The target is an ArpU family phage packaging/lysis transcriptional regulator from Lysinibacillus.

Target sequence: MKIRHIQLVDEKLTRKAVEEKIEKYRMYLLTVPADYLSKITASYSLAPANSDQFNSKTENAAIKRVEFELAREKYFNWMHKGLMSLKEDERQIIVRRYLQLETEYDIDIWMDLSIGKTKYYKKKWQAVLRLAFALKIEVYQQDRNEVS

Starting binder: GNNIFDELKEQSDYLHEVLTELAKTHNDKIFKLIMSRFENSYESSKEDLKILEEAAGHSKKAKKALKKLKRLLKFTKAALELLRKIEKKR

Computed backbone of the complex, before any changes:
Amino acid sequence: MKIRHIQLVDEKLTRKAVEEKIEKYRMYLLTVPADYLSKITASYSLAPANSDQFNSKTENAAIKRVEFELAREKYFNWMHKGLMSLKEDERQIIVRRYLQLETEYDIDIWMDLSIGKTKYYKKKWQAVLRLAFALKIEVYQQDRNEVS
Amino acid sequence: GNNIFDELKEQSDYLHEVLTELAKTHNDKIFKLIMSRFENSYESSKEDLKILEEAAGHSKKAKKALKKLKRLLKFTKAALELLRKIEKKR
Repeated sequence: MKIRHIQLVDEKLTRKAVEEKIEKYRMYLLTVPADYLSKITASYSLAPANSDQFNSKTENAAIKRVEFELAREKYFNWMHKGLMSLKEDERQIIVRRYLQLETEYDIDIWMDLSIGKTKYYKKKWQAVLRLAFALKIEVYQQDRNEVS
Repeated sequence: GNNIFDELKEQSDYLHEVLTELAKTHNDKIFKLIMSRFENSYESSKEDLKILEEAAGHSKKAKKALKKLKRLLKFTKAALELLRKIEKKR
């Protein structure tokens, strides 16, 4: 009988996966409000408007804005739900470092928290890994065969 | 479950916990940014509500979008009320 292989988390790829989801979260934070999208759409429209055509174009824009806002809201809620599985100090580090428009530098965070550089990065990496599991985006190493 | 109102309530409960933690960071910029995001989304969605209410009688796409928009408005309003409550405790 062969021994089942043990799947180990690939910490480097898992961190990269979390960073990609964080980048998308930041893209949603940076996305201009729906009224900006409406202004862009109107700016590119060169066709003469009448009430019937105007209402149809306005309707399509409203539908697109609703779908975009729903997608963004679902993404935020997914990320925020994952954050709730973190310990309070871990969550603070992730939010301050990654989940705001003007992110803080790591050194400013550990200085403010009055912890050393080594302890800070240990907590940060633990937080990233725990978040990956909460979001179910962890990456495993390739299958490994162990012979006993 | 699959009930849209159950999903909205669950999301609101999690949002409250996350935003309370954000308030503890002493980073007023991120709190104000999130508040402004919901305020802008709420006001823009009210305009879209008027548009889609007029179109829903004649467009199945508009009627479906209107249902989704009403759900979004309910959530956004609840989030704003929560954020304002948290702001007062800070």

All structures and outcomes here are model predictions, and none has been tested experimentally.

## Design 1

With I51L+L52N+F75Y, the binder is predicted to bind far more loosely. In the starting design, I51 and L52 rest against the target's A62, and F75 against its E73. The variant cannot be placed reliably. Polar asparagine may suit the small, nonpolar A62 poorly, but any of the mutations could be responsible.

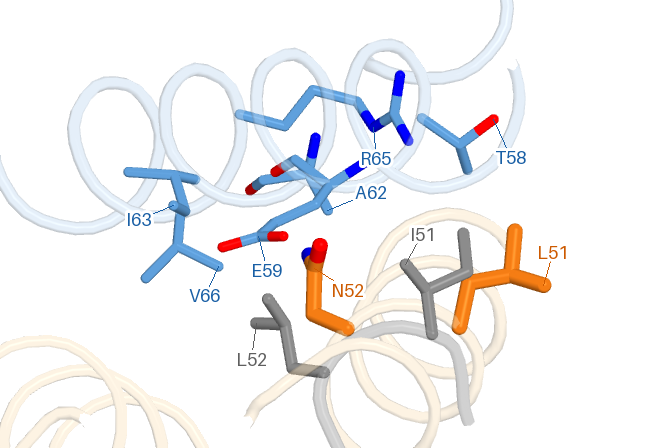
L52N and I51L overlaid on the earlier pose near target T58, A62 and V66, with old side chains gray, new ones orange and target residues blue. Throughout, dashed lines are the polar contacts of just the one model drawn; the description keeps to bonds found in a majority of the models.

## Design 2

Carrying V18N+E21V+L52E, the binder is expected to attach much less firmly. V18 originally meets the target's M84, while E21 has no steady partner. No dependable pose emerges, plausibly because two hydrophobic contact residues, V18 and L52, turn polar.

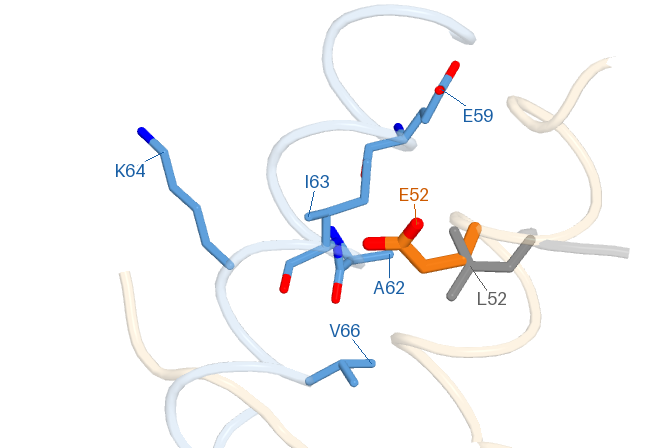
L52E overlaid on the earlier pose near target E59, A62 and V66.

## Design 3

In silico, R37Q+D48W should raise affinity. On the binder's second helix, position 37 trades a salt bridge with target E73 for hydrogen bonds to Y25 and H80, still touching F76. Glutamine can both donate and accept such bonds. W48 gives up a salt bridge to target R65 but lies against Y36, A62 and R65. Either mutation may supply the gain, and this becomes the working design.

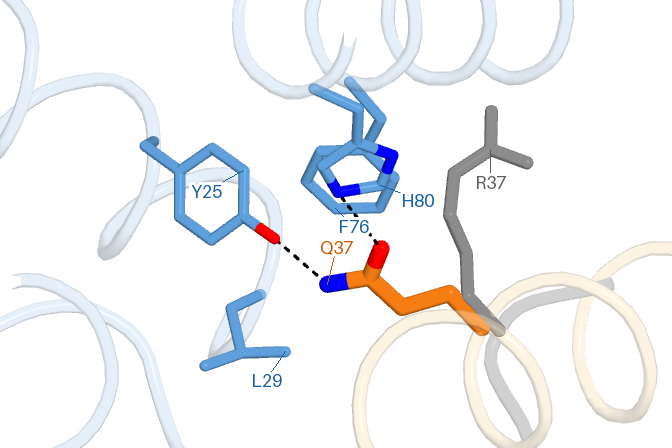
R37Q among target Y25, F76 and H80, with the old binder overlaid on the new pose.

## Design 4

For D13H+F38I+L52M, the model expects binding to fall sharply. D13 and F38 only graze the target in the working design, and the variant's placement is uncertain. Even hydrophobic methionine may be a poor substitute for L52 beside target A62, though the other mutations cloud that reading.

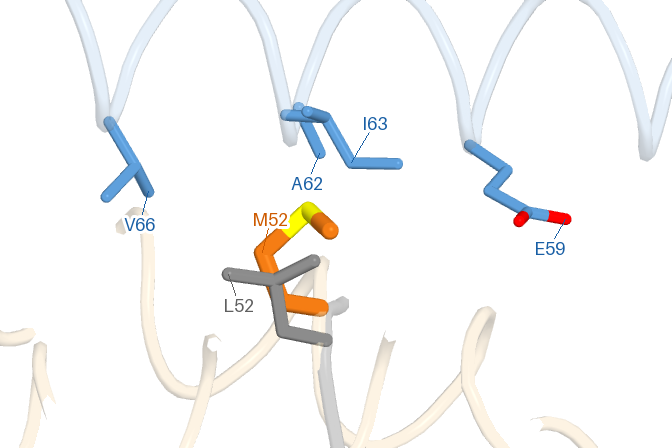
L52M overlaid on the earlier pose near target A62, I63 and V66.

## Design 5

With I30L, the binder is predicted to bind more loosely. I30, on the second helix, touches target M84, R91 and V95; leucine keeps only R91 and V95. The binder's T25 also loses a hydrogen bond to target E88. The two side chains are isomers, so shape probably matters here.

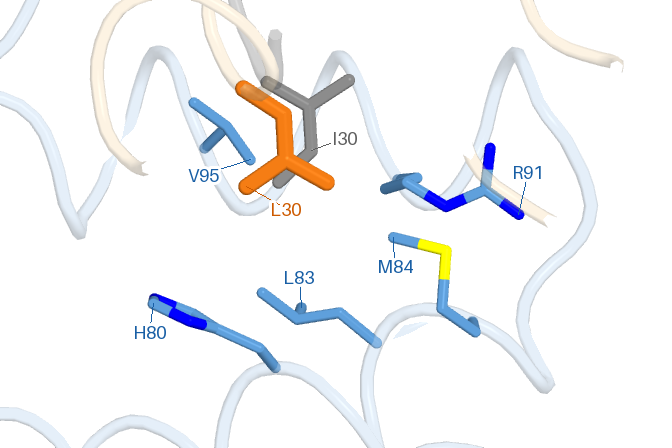
I30L beside target M84, R91 and V95.

## Design 6

Carrying N27A+Q37K+W48D, the binder is expected to attach far less firmly. Loop position 27 loses its backbone hydrogen bond to target E88. K37 leaves target Y25 and H80 for the L29 backbone, close to the like-charged R72. D48 regains its salt bridge to target R65, but the pose shifts, and the individual effects cannot be separated.

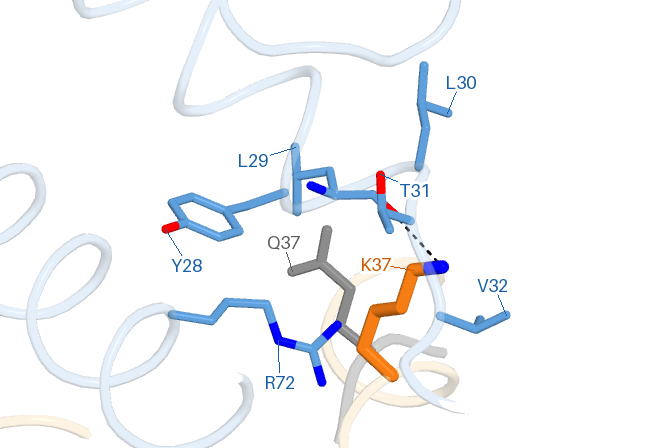
Q37K near target L29 and R72, with the old binder overlaid on the new pose.

## Design 7

In silico, N27E should raise affinity. The loop residue exchanges its backbone hydrogen bond to target E88 and its contact with Q92 for a salt bridge to R91. That pairing seems to outweigh both the nearby negative charge of E88 and the loss of binder I30's contact with M84. N27E joins the working design.

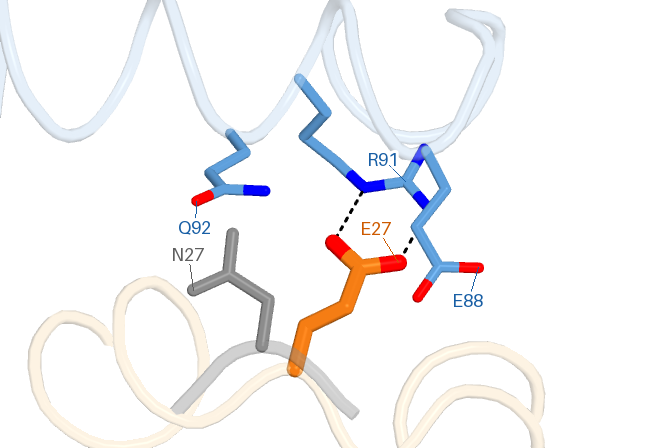
N27E beside target E88, R91 and Q92.

## Design 8

For Q11M+S41R+W48D, the model expects binding to rise. Q11 only brushes the target, and M11 has no steady contact. S41 skims target E69, whereas the longer R41 lies against E73, an acidic neighbour that may suit arginine. D48 swaps tryptophan's broad contacts for the R65 salt bridge, and binder I51 and A55 settle against target T58, A62 and E59. No single mutation can be credited, and all three are carried forward.

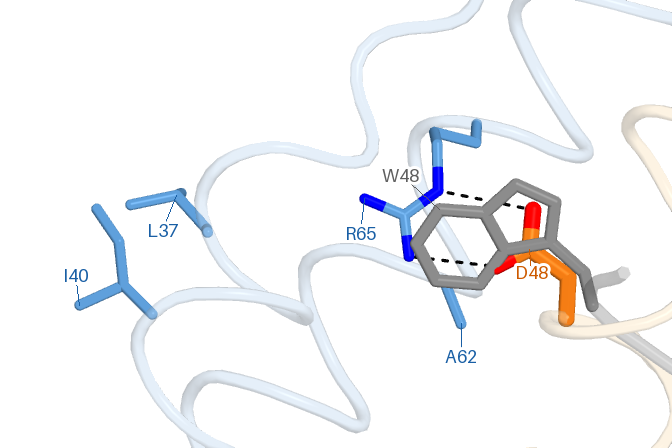
W48D near target L37, I40, A62 and R65.

## Design 9

With Q37H+K77E, the binder is predicted to bind much more loosely. H37 hydrogen-bonds to target E73 instead of Y25 and H80, and binder Y14 loses its hold on N77 and H80. Position 77 has no steady target contact in either form, which makes the loss of glutamine the likelier cause.

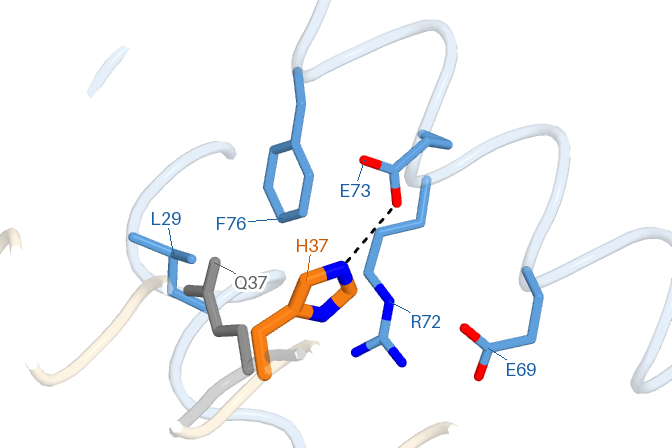
Q37H near target R72, E73 and F76, with the old binder overlaid on the new pose.

## Design 10

Carrying K29A+F31L+Q37H, the binder is expected to attach far less firmly. Alanine removes K29's salt bridge to target E104, while position 31 stays off the interface. H37 touches target F76 but again makes neither of glutamine's hydrogen bonds, perhaps because its rigid ring cannot adopt the same geometry.

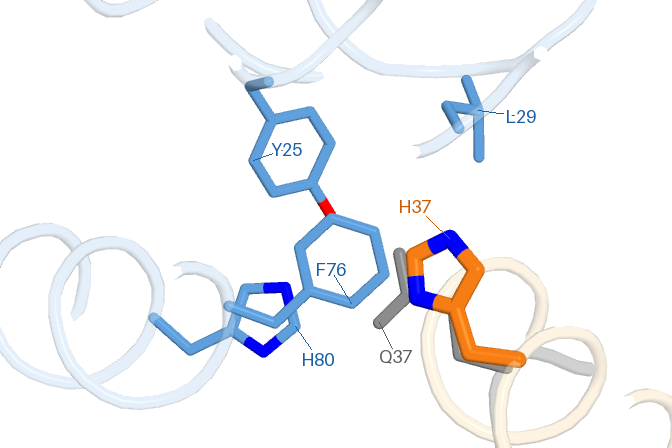
Q37H among target Y25, F76 and H80.

## Design 11

In silico, L33F+A55L should lower affinity greatly. L33 sits against target Y25 and L99, and phenylalanine adds V95 and Q100. L55 keeps target E59 and adds N55. Despite the extra contacts, binder Q37 loses both hydrogen bonds, suggesting that the added bulk disturbs the fit.

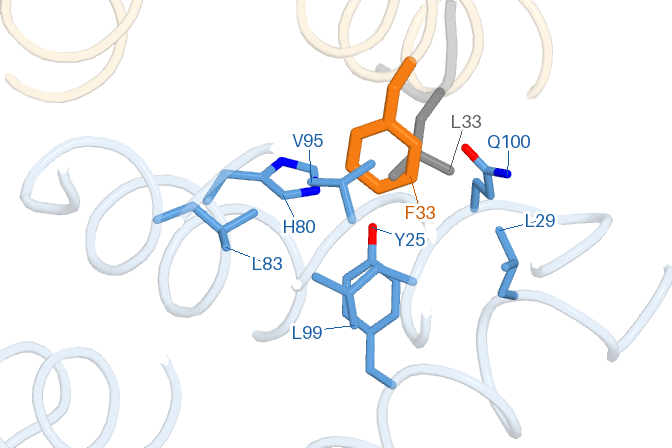
L33F among target Y25, V95, L99 and Q100.

## Design 12

For I30V+D48Y, the model expects binding to fall. The smaller V30 still meets target R91 and V95. Y48 reaches target I40 but forfeits the R65 salt bridge. Either a looser fit at 30 or the lost charge pair could explain the result.

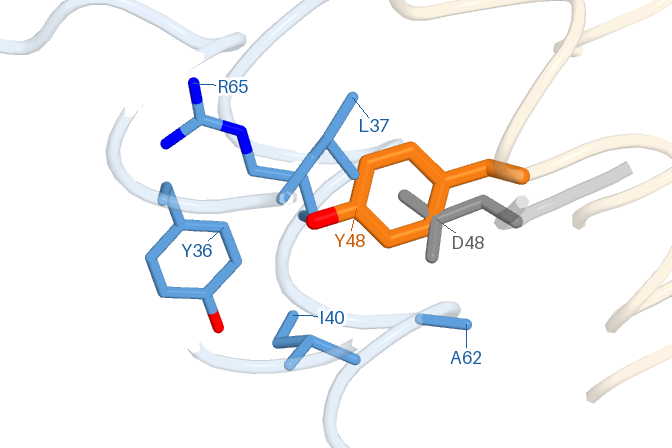
D48Y near target I40, A62 and R65.

## Design 13

With I30F, the binder is predicted to bind far more loosely. The ring keeps target V95 but leaves R91 for Y25 and L99. The pose shifts, and binder Y14 comes away from target N77 and H80. Together with I30L, this suggests a site that suits isoleucine's compact, branched shape.

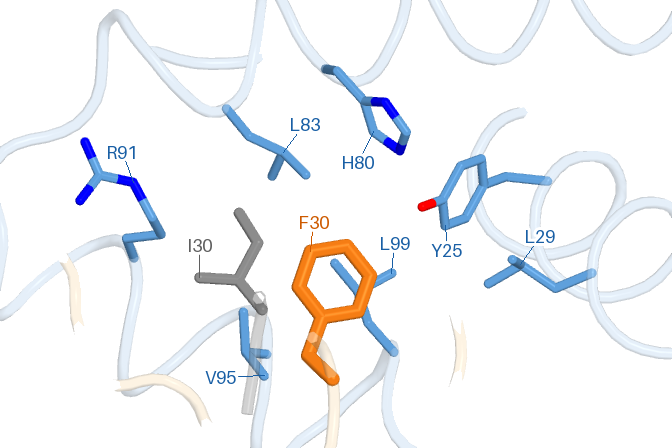
I30F among target Y25, R91, V95 and L99.

## Design 14

Carrying E27M+K29E+R41S, the binder is expected to attach much less firmly. The salt bridges to target R91 and E104 both disappear. M27 moves to target V95, E29 hydrogen-bonds to the backbone of L101 and E102, and S41 bonds to E69. These new contacts, in a shifted pose, apparently do not compensate.

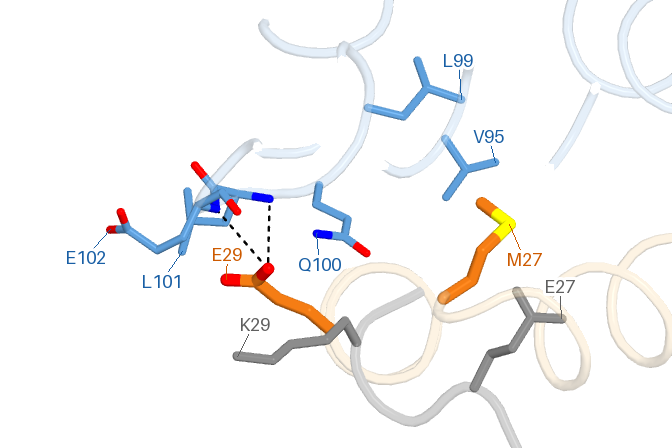
K29E and E27M near target V95, L101 and E102, with the old binder overlaid on the new pose.

## Design 15

In silico, E27L+Q37S+K68L should lower affinity sharply. L27 lies along target Q92, V95 and R96, with no charge to pair with R91. Serine is probably too short to bridge target Y25 and H80, and position 68, on the third helix, loses target L70. The binder shifts as a whole.

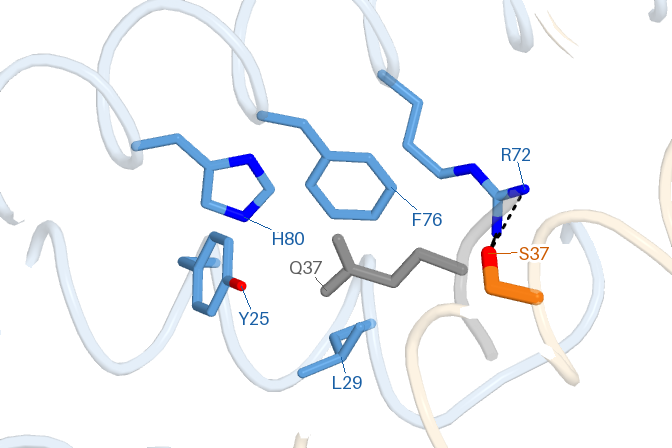
Q37S near target Y25, F76 and H80.

## Design 16

For E27V+A65E, the model expects binding to fall steeply, and it finds no reliable pose. Valine cannot form the salt bridge to target R91, and position 65 brings a larger, charged side chain to where alanine meets the target's hydrophobic I63. Either could be costly.

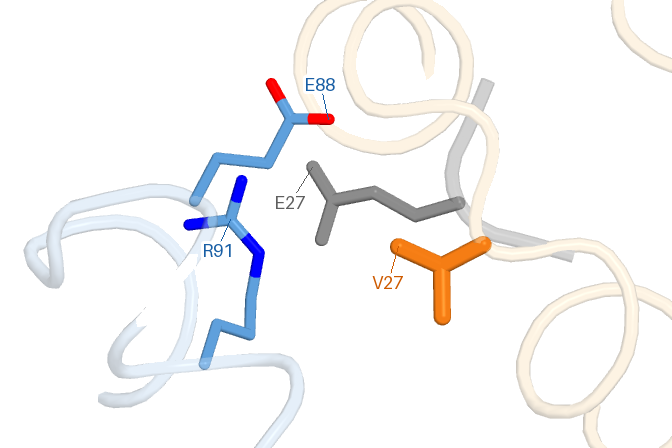
E27V overlaid on the earlier pose beside target E88 and R91.

## Design 17

With L33F+Q37T, the binder is predicted to bind far more loosely. In a displaced pose, F33 leaves target Y25 and L99 for L30 and L101, and the short T37 only skims L29 and R72. Both designs with F33 lose the hydrogen bonds at 37, although here the glutamine itself is gone.

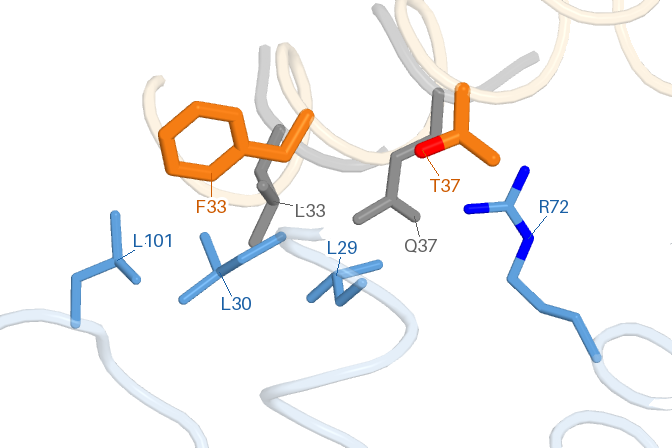
L33F and Q37T near target L29, L30, R72 and L101, with the old binder overlaid on the new pose.

## Design 18

Carrying E27F+L33N, the binder is expected to attach much less firmly. Neither new residue keeps a steady target contact, and the pose moves. The likely cost is the combined loss of the salt bridge to target R91 and leucine's hydrophobic contact with Y25 and L99.

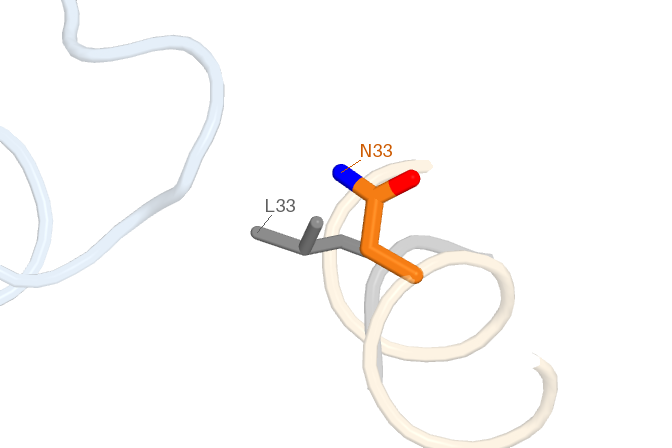
L33N, with the old binder overlaid on the new pose and no target residue close enough to draw.

## Design 19

In silico, R41Y+D48A+K68R should lower affinity. Y41 rests on target E69 rather than E73, A48 loses the salt bridge to R65, and R68 retains lysine's contact with L70. The charges removed at 41 and 48 seem likelier causes than the conservative change at 68.

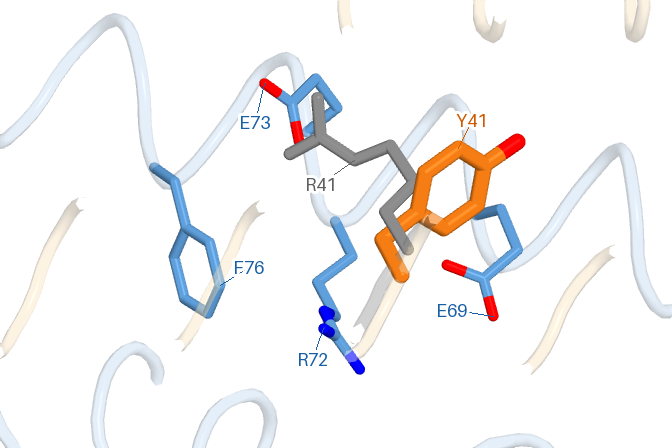
R41Y near target E69, R72 and E73.

## What the target wants

The best binder is design 8, which carries Q11M+N27E+R37Q+S41R and is predicted, with a confidently modelled interface, to bind far better than the start.

Final sequence: GNNIFDELKEMSDYLHEVLTELAKTHEDKIFKLIMSQFENRYESSKEDLKILEEAAGHSKKAKKALKKLKRLLKFTKAALELLRKIEKKR

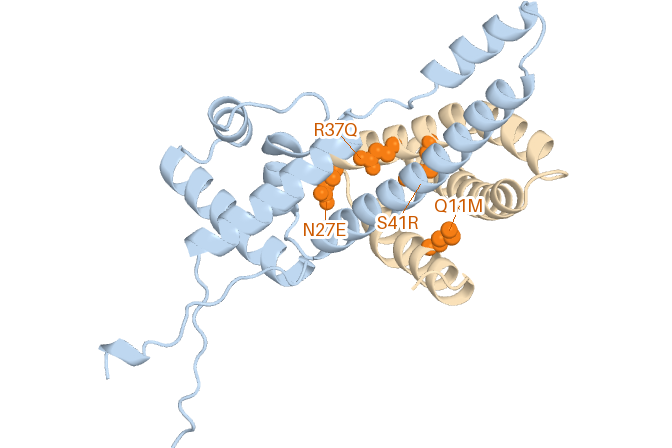
The final complex, with the target pale blue, the binder pale orange and side chains that differ from the start as orange spheres.

The predictions favor glutamate at binder position 27 to pair with target R91, and isoleucine at 30 against R91 and V95. Single mutations support these two choices; the rest are inferred from combined mutations and contacts. Glutamine suits 37, bridging target Y25 and H80, with leucine at 33 against Y25 and L99. Binder K29, R41 and D48 offer complementary charges to target E104, E73 and R65, although tryptophan at 48 also appears in an improved design.

On either side, binder Y14 and V18 hold the region around target H80, while hydrophobic I51 and L52 cover A62 and the third helix runs along E59 to E73. The predictions argue against aromatic bulk at 30 or 33, nonpolar residues at 27, replacing Q37 or L52, and changes that pull Y14 away from target H80.